The target is the iron-sulfur cluster assembly protein CyaY from Myxococcota, and the binder is a nanobody; residues are numbered sequentially along each chain.

Target sequence: MDESRYQALADTALRAIENLLADVDAEVVDPERAGDVLTLTFASGKKAVINTQRPTRQIWVAANARAWHFSYDEATSRWLDDKGQGIELVAQIVAIVKESAGVELRVS

Starting nanobody, the first reference: QVQLVESGGGLVQPGGSLRLSCAASGFTFSSYDMSWVRQAPGEGFEWVSSIDKDGNIYDGDSAKGRFTTSRDDAKNTLYLQMSNLQPEDTGVYYCATSFRVEEVWMFRSWGQGTQVTVSS

Folding the sequences together gives this model.
Amino acid sequence: MDESRYQALADTALRAIENLLADVDAEVVDPERAGDVLTLTFASGKKAVINTQRPTRQIWVAANARAWHFSYDEATSRWLDDKGQGIELVAQIVAIVKESAGVELRVS
Amino acid sequence: QVQLVESGGGLVQPGGSLRLSCAASGFTFSSYDMSWVRQAPGEGFEWVSSIDKDGNIYDGDSAKGRFTTSRDDAKNTLYLQMSNLQPEDTGVYYCATSFRVEEVWMFRSWGQGTQVTVSS
């Protein structure tokens, strides 16, 4: 995958996550984006970090002392984990937010 | 405009040593945590080691006992001294600006990488 296509797909993914959280009270989950890094801060002070990784062509997620690496699957147009477990990026973010803030995000 | 340029890679025999350098420009080097990350042919990326802005060193499993990470803030340079190299250490070595999320290292700006080849 060339760099410009990766950047477009990755930016689209981060914007989708931001939009998913747009109507959630910032005191419950506060998303802040700084370029290639999207940080979700929970009421507890804990964080989930979503970071684009140009050299790997991946999106990396770190939360609760765990990490996930997602690669774009051209066949399904989805960001899937690189361990073959079928974990999709947005679904993992929904799970993290539910675990960390007790909020169930709606994915259309 | 963060710029990171790795150098010092090359071909070595098993048991050999190399010293990698990463020249940094376009940012205040002394204010950033820095990391080494590598990729073997056909493999994913592996975190090698990190050094925070206070000089504390964090080693991944592949680095422990064999590799030493250091920084020279006056020269804006990150170093990796590698010893007792083995064929499984073959790969491209990247330096990156980094940050820590609990026990997980995350990376932002990357260099182009330098090739290390350990031939048996």
């Amino acid at each position: 995958m060339d760099e410009s296509r990766y950047q477009a797909l990755a930016d689209t993914a981060l914007r989708a996550i931001e939009n998913l959280l747009a109507d959630v009270d910032a005191e419950v989950v506060d998303p802040e984006r700084a370029g290639d890094v999207l940080t979700l801060t929970f009421a507890s002070g804990k964080k989930a970090v979503i970071n684009t990784q140009r050299p790997t062509r991946q999106i990396w997620v770190a939360a609760n002392a765990r990490a996930w690496h997602f690669s774009y699957d051209e066949a399904t147009s989805r960001w899937l984990d690189d361990k073959g477990q079928g974990i999709e990026l947005v679904a993992q973010i929904v799970a993290i937010v539910k675990e960390s803030a007790g909020v169930e995000l709606r994915v259309s | 405009q963060v710029q990171l340029v790795e150098s010092g890679g090359g071909l070595v025999q098993p048991g050999g040593s190399l010293r990698l350098s990463c020249a940094a420009s376009g940012f205040t080097f002394s204010s950033y945590d820095m990391s080494w990350v590598r990729q073997a042919p056909g493999e994913g990326f592996e975190w090698v080691s990190s050094i925070d802005k206070d000089g504390n060193i964090y080693d991944g499993d592949s680095a422990k006992g064999r590799f030493t990470t250091s920084r020279d803030d006056a020269k804006n340079t990150l170093y990796l001294q590698m010893s007792n190299l083995q064929p499984e250490d073959t790969g491209v070595y990247y330096c990156a600006t980094s940050f820590r999320v609990e026990e997980v290292w995350m990376f932002r700006s990357w260099g182009q990488g330098t090739q290390v080849t350990v031939s048996s």

All structures and binding changes described here were computed by a model that judges predicted interfaces; none was measured.

### Mutant 1: Glu102Gln

The first mutation, Glu102Gln, sat in the binder's CDR3 and swapped an acid for its neutral amide. The mutant was predicted to bind worse than the reference. In the reference, the Glu102 side chain packed on target Asn64 and hydrogen-bonded to the backbone of target Ala65. The mutant's modelled placement was too uncertain to show what replaced those contacts. Losing the negative charge may have mattered, since target Lys46 and Lys47 lie nearby. Glu102 was kept.

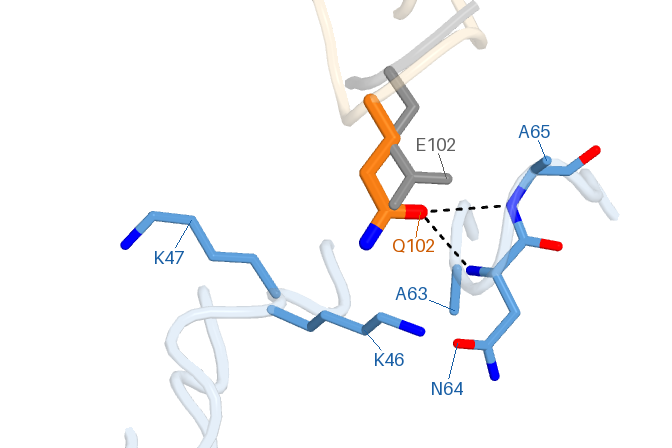
Binder Glu102Gln, with the old side chain in gray, the new one in orange, and target Lys46, Lys47, Ala63, Asn64 and Ala65 in blue. Here and below, any dashes link polar atoms that lie close in one sampled model; the discussion ignores those that don't recur across predictions.

### Mutant 2: Arg100Lys, Glu102Asp, Arg108Ala

This triple mutant changed three CDR3 residues: Arg100Lys, Glu102Asp and Arg108Ala. Together they were computed to be unfavorable. Arg100 had no steady target contact, whereas Glu102 held target Asn64 and the backbone of Ala65. Arg108 hydrogen-bonded to the backbone of target Ala34 and packed on target Val37. Alanine's short, nonpolar side chain cannot make that hydrogen bond, which probably contributed, but the mutations were not separated and the new contacts could not be read reliably. The reference was unchanged.

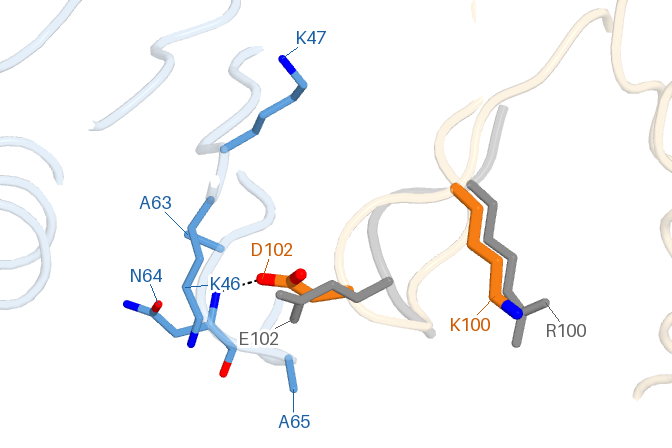
Binder Glu102Asp and Arg100Lys beside target Lys46, Lys47, Ala63, Asn64 and Ala65.

### Mutant 3: Met106Phe

Met106Phe placed an aromatic ring in CDR3 where a flexible, unbranched side chain had been. The modelled interface deteriorated severely. Met106 had packed on target Asn51, Trp60 and Ala62, a mostly nonpolar patch. Phenylalanine is also hydrophobic, so lost greasiness is an unlikely cause; its bulkier, more rigid ring may have fitted poorly. No dependable contacts could be assigned to the new residue. Met106 stayed.

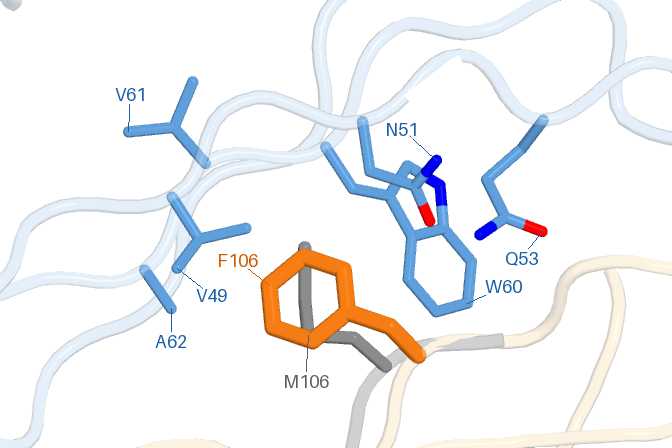
Binder Met106Phe near target Val49, Asn51, Gln53, Trp60, Val61 and Ala62.

### Mutant 4: Val104Lys

Val104Lys exchanged a compact hydrophobic residue in CDR3 for a long, positively charged one. It was predicted to be highly damaging. Val104 had packed on target Ala62, Ala65 and Ala67, all small and nonpolar. A likely reason is that lysine's charge had no suitable partner there, although the mutant's own arrangement was modelled without confidence. The reference retained Val104.

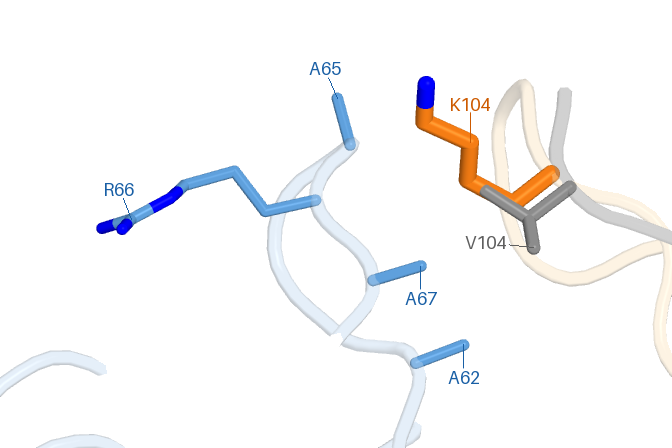
Binder Val104Lys facing target Ala62, Ala65, Arg66 and Ala67.

### Mutant 5: Tyr32Ser, Val101Phe, Glu102Asp

Here one CDR1 mutation, Tyr32Ser, joined two in CDR3, Val101Phe and Glu102Asp. The combination was expected to reduce affinity greatly. Tyr32 had made no steady target contact, but Val101 packed on target Val49 and Ala62, and Glu102 contacted Asn64 and the Ala65 backbone. The larger phenylalanine could have crowded the small Val101 site, yet this mutant could not assign blame among its mutations, and its contacts were unclear. None was carried forward.

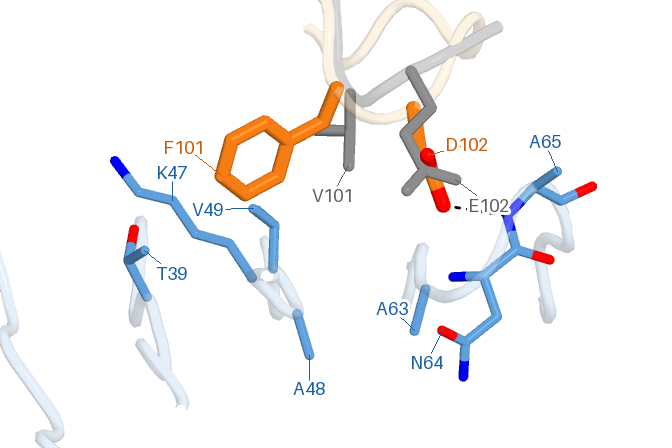
Binder Val101Phe and Glu102Asp near target Thr39, Lys47, Ala48, Val49, Ala63, Asn64 and Ala65.

### Mutant 6: Val104Ser

Val104Ser returned to the same CDR3 position with a small, polar side chain. Again the modelled interface became far worse. Serine carries no charge, but it is smaller than valine and less hydrophobic, so it probably offered less to target Ala62, Ala65 and Ala67, where Val104 had packed. The mutant's predicted contacts were too uncertain to confirm this. Val104 remained in the reference.

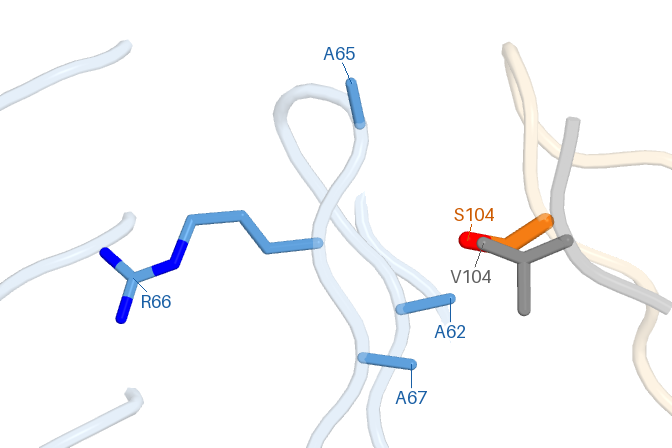
Binder Val104Ser with target Ala62, Ala65, Arg66 and Ala67.

### Mutant 7: Phe99Tyr

Phe99Tyr kept the aromatic ring in CDR3 and added a hydroxyl group. The mutation was predicted to be advantageous, so Tyr99 entered the reference. Phe99 had packed on target Val37 and Val49. Tyr99 still packed on Val49 and gained a hydrogen bond to target Asn51, while its packing on Val37 disappeared, as did that of binder Phe45 on target Pro55. The added polar group, suited to a site that mixes valines with an asparagine, plausibly outweighed those losses.

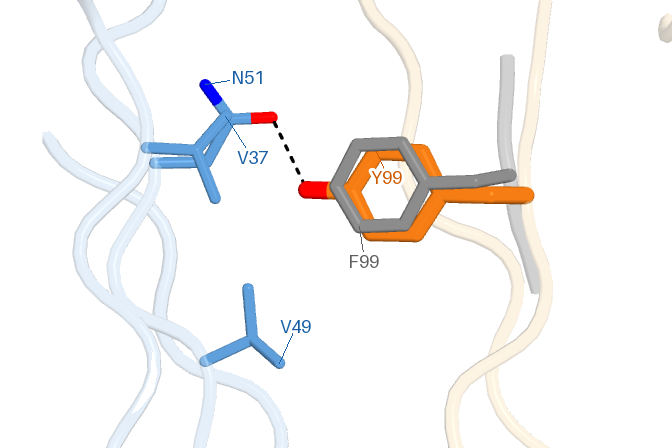
Binder Phe99Tyr beside target Val37, Val49 and Asn51.

### Mutant 8: Val101Leu, Val104Leu, Phe107Thr

Built on the Tyr99 reference, this mutant enlarged two CDR3 valines, with Val101Leu and Val104Leu, and replaced an aromatic residue through Phe107Thr. The set was computed to be strongly unfavorable. Val101 had packed on target Val49 and Ala62, and Val104 on Ala62, Ala65 and Arg66. Phe107 packed on target Trp60, while its backbone hydrogen-bonded to Gln53. Threonine's smaller side chain may have packed less well on Trp60, but the three effects could not be separated, nor the new contacts trusted. All three were dropped.

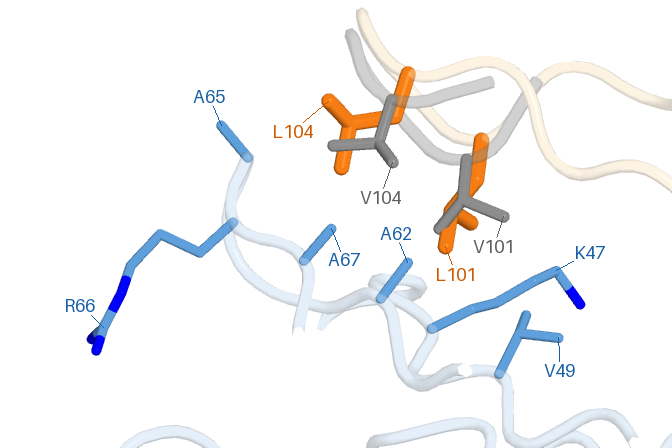
Binder Val104Leu and Val101Leu near target Lys47, Val49, Ala62, Ala65, Arg66 and Ala67.

### Mutant 9: Glu102Gln

Glu102Gln was tried again, now beside Tyr99. It was once more predicted to bind worse. In this reference, Glu102 formed a salt bridge with target Lys46 and hydrogen-bonded to the backbone of Ala65. Gln102 kept only glancing contact with this area, from Lys46 and Lys47 to Ala63, Asn64 and Ala65. Being neutral, glutamine cannot form the salt bridge, which offers a reasonable explanation. Glu102 stayed in place.

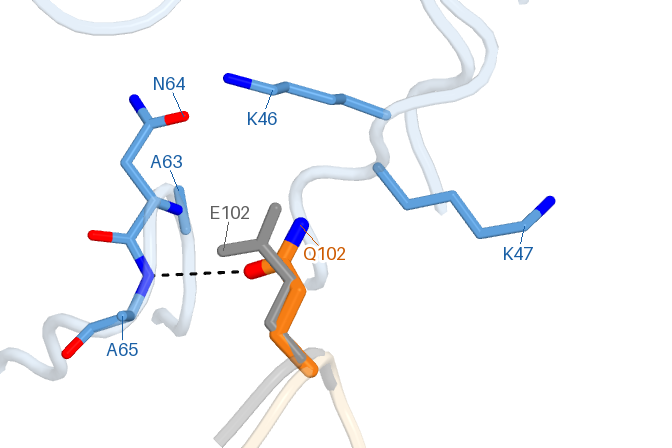
Binder Glu102Gln among target Lys46, Lys47, Ala63, Asn64 and Ala65.

### Mutant 10: Val104Thr

Val104Thr replaced valine with a side chain of similar size and shape that carries a hydroxyl group. In this reference, it was expected to reduce affinity. Val104 had packed on target Ala62, Ala65 and Arg66; Thr104 packed on Ala62 alone. The reduced packing probably explains the decline, with no new contact seen to offset it. The reference kept Val104.

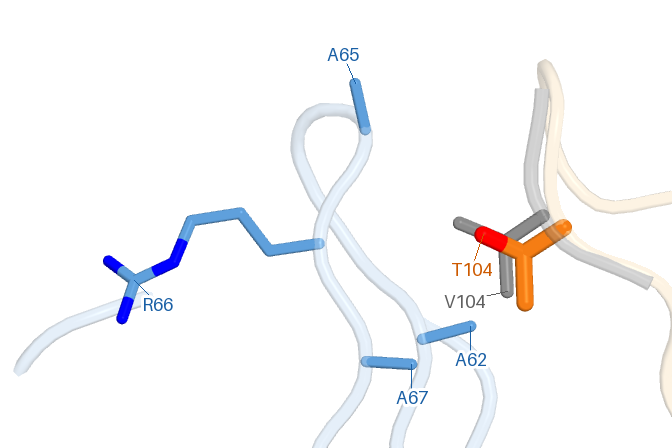
Binder Val104Thr and target Ala62, Ala65, Arg66 and Ala67.

### Mutant 11: Val101Phe

Val101Phe, earlier seen within a triple mutant, was now tested alone in CDR3. The modelled interface deteriorated drastically, so this mutation was damaging by itself in the Tyr99 reference. Val101 had packed on target Val49 and Ala62. Phenylalanine preserves hydrophobicity but is much larger, which suggests that size was the difficulty, though its placement was uncertain. Val101 was retained.

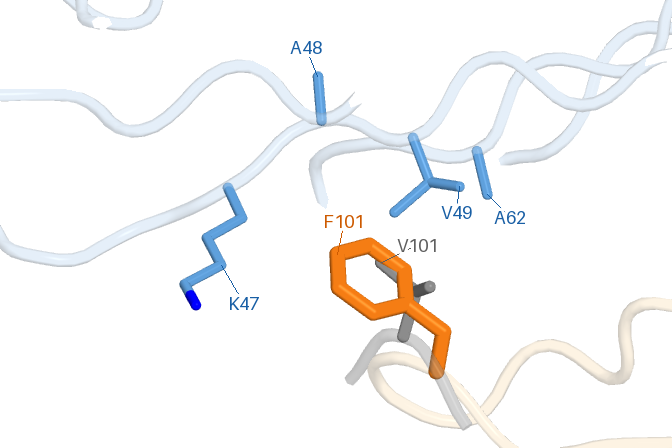
Binder Val101Phe near target Lys47, Ala48, Val49 and Ala62.

### Mutant 12: Tyr99Ser, Glu103Ile, Phe107Asn

Three CDR3 residues changed here: Tyr99Ser, Glu103Ile and Phe107Asn. The mutant was predicted to bind far worse. Tyr99 had packed on target Val49 and hydrogen-bonded to Asn51, while Phe107 packed on Trp60 and used its backbone to bond with Gln53. Glu103 only grazed Ala65. Removing two aromatic side chains likely cost packing, but the contributions were not isolated and the new contacts were unresolved. The reference did not change.

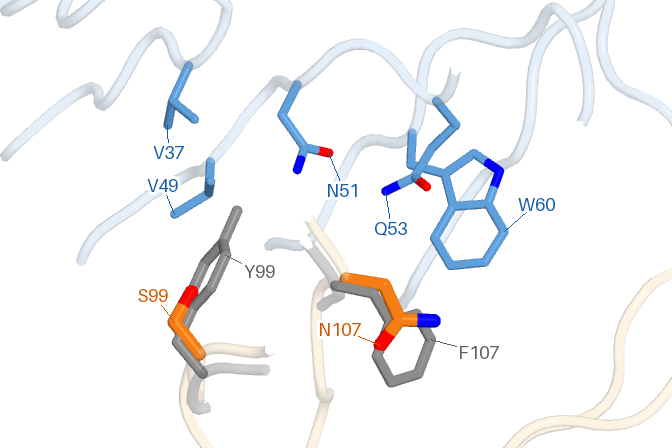
Binder Phe107Asn and Tyr99Ser with target Val37, Val49, Asn51, Gln53 and Trp60.

### Mutant 13: Val104Arg

Val104Arg put a long, positively charged side chain at the CDR3 position that packed on target Ala62, Ala65 and Arg66. It was computed to be extremely unfavorable. Like charges repel, so the proximity of target Arg66 may have added to the cost of replacing a compact hydrophobic residue. The model did not place the mutant confidently enough to test that idea. Val104 was kept.

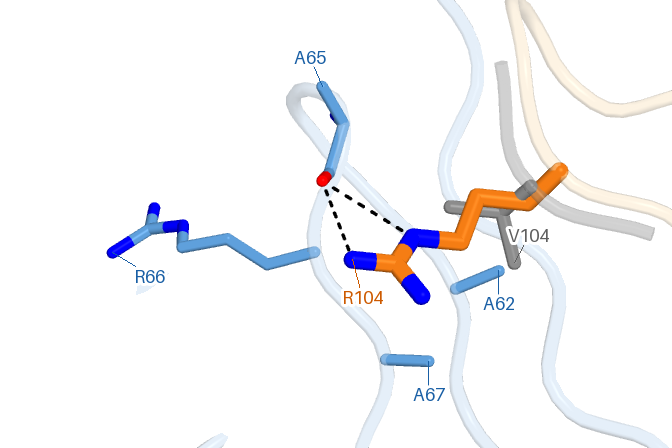
Binder Val104Arg close to target Ala62, Ala65, Arg66 and Ala67.

### Mutant 14: Lys53Ser, Glu102Gln, Phe107Val

This mutant combined Lys53Ser in CDR2 with Glu102Gln and Phe107Val in CDR3. The combination was expected to enhance affinity, and all three mutations joined Tyr99 in the reference. Residue 53 had no steady target contact before or after. Gln102 lost the salt bridge to Lys46 and only brushed Lys46 and Lys47. Val107 still packed on Trp60, and its backbone now hydrogen-bonded to both Asn51 and Gln53. Binder Phe45, in the framework, gained packing on target Gln58 and backbone hydrogen bonds to His69 and Asp82. These gains may explain the improvement. Glu102Gln alone had been unfavorable in the same reference, but the shares of the other two mutations remain unknown.

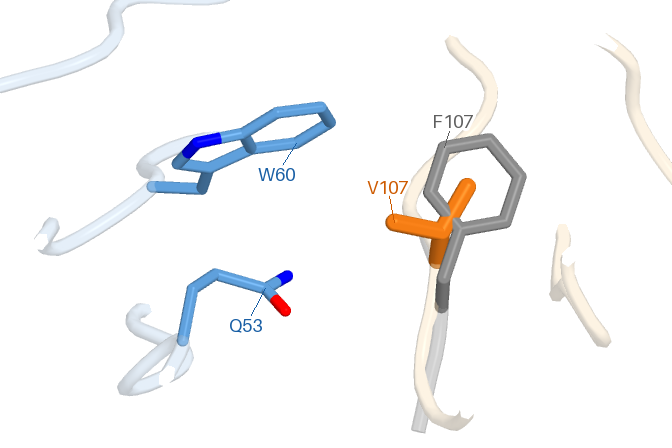
Binder Phe107Val beside target Gln53 and Trp60.

### Mutant 15: Val104Thr

Val104Thr was repeated in the updated reference. This time it was predicted to bind better, and Thr104 was carried forward. Val104 had packed on target Ala62, Ala65, Arg66 and Ala67; Thr104 kept only Ala62 and Arg66. Elsewhere, Gln102 now packed on Lys46 and hydrogen-bonded to the backbone of Lys47, and Met106 gained packing on Asn51, although Tyr99 lost its hydrogen bond to Asn51. The contacts gained nearby probably compensated for the reduced packing at 104. The reversal shows that a mutation's predicted value can depend on its surroundings.

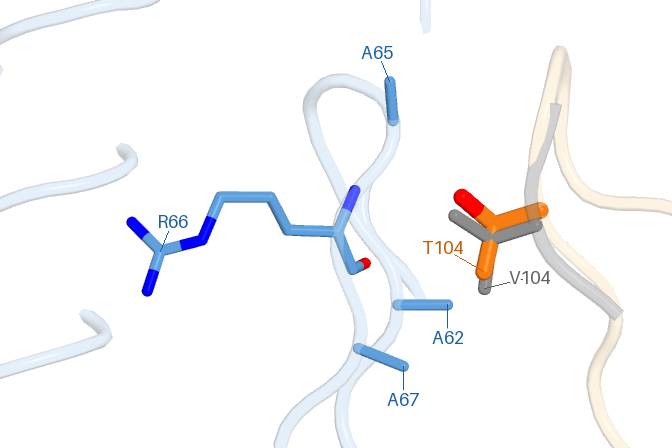
Binder Val104Thr in the updated reference, with target Ala62, Ala65, Arg66 and Ala67.

### Mutant 16: Met106Ile

Met106Ile exchanged one hydrophobic CDR3 side chain for a shorter, branched one. The modelled interface deteriorated very strongly. Met106 had packed on target Val49, Asn51, Trp60 and Val61. Since isoleucine is also hydrophobic, the difference in shape is the likelier problem, but no reliable replacement contacts were available. Met106 remained.

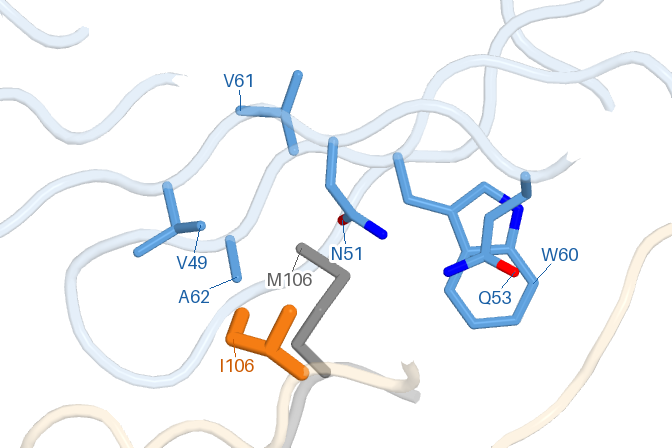
Binder Met106Ile near target Val49, Asn51, Gln53, Trp60, Val61 and Ala62.

### The final design

The overall best was mutant 15, carrying Lys53Ser, Phe99Tyr, Glu102Gln, Val104Thr and Phe107Val. It was predicted to bind far better than the starting nanobody, with a confidently modelled interface.

Final nanobody sequence: QVQLVESGGGLVQPGGSLRLSCAASGFTFSSYDMSWVRQAPGEGFEWVSSIDSDGNIYDGDSAKGRFTTSRDDAKNTLYLQMSNLQPEDTGVYYCATSYRVQETWMVRSWGQGTQVTVSS

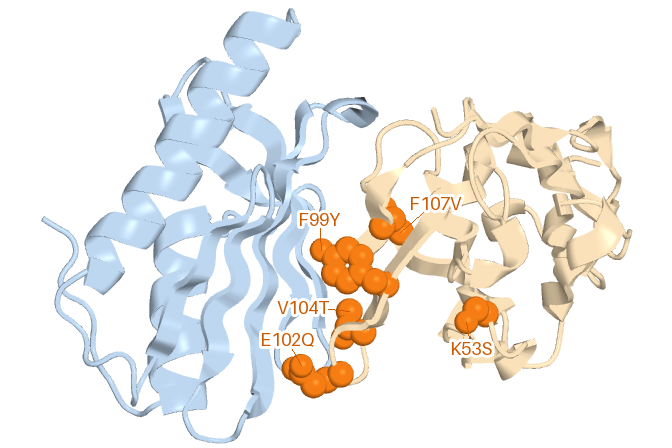
The complete final complex, with the target in pale blue, the binder in pale orange, and the side chains that differ from the start as orange spheres.

### What this target wants from a binder

The predictions favored a CDR3 that packs closely on the target's strands. At position 106, they favored methionine's long, flexible side chain against Val49, Asn51, Trp60 and Val61; both phenylalanine and isoleucine were strongly unfavorable. Position 101 favored compact valine on Val49 and Ala62. Phenylalanine there was damaging alone, while leucine was tested only in a failing combination.

Position 104 favored a small, branched side chain near Ala62 and Arg66. Lysine, arginine and serine were all poor choices, and threonine surpassed valine only after the surrounding residues had changed. At position 99, tyrosine was preferred to phenylalanine; its packing on Val49 persisted in the final model even though its hydrogen bond to Asn51 did not.

Position 102 needed a polar side chain able to engage the Lys46 and Lys47 region. Glutamate was favored early, whereas glutamine succeeded only within a combination and later hydrogen-bonded to the Lys47 backbone. Valine at 107 accompanied an improvement, with packing on Trp60 and backbone hydrogen bonds to Asn51 and Gln53, but its separate effect is unproven.

In the framework, Phe45 and Trp110 supported the final interface around Pro55, Thr56 and Trp60, with Trp110 also hydrogen-bonding to Gln53. Neither was mutated, so their contacts suggest keeping them but do not show that they are essential. Overall, the predictions advise against bulk at 101 and positive charge at 104, and favor retesting subtle mutations when their neighbors change.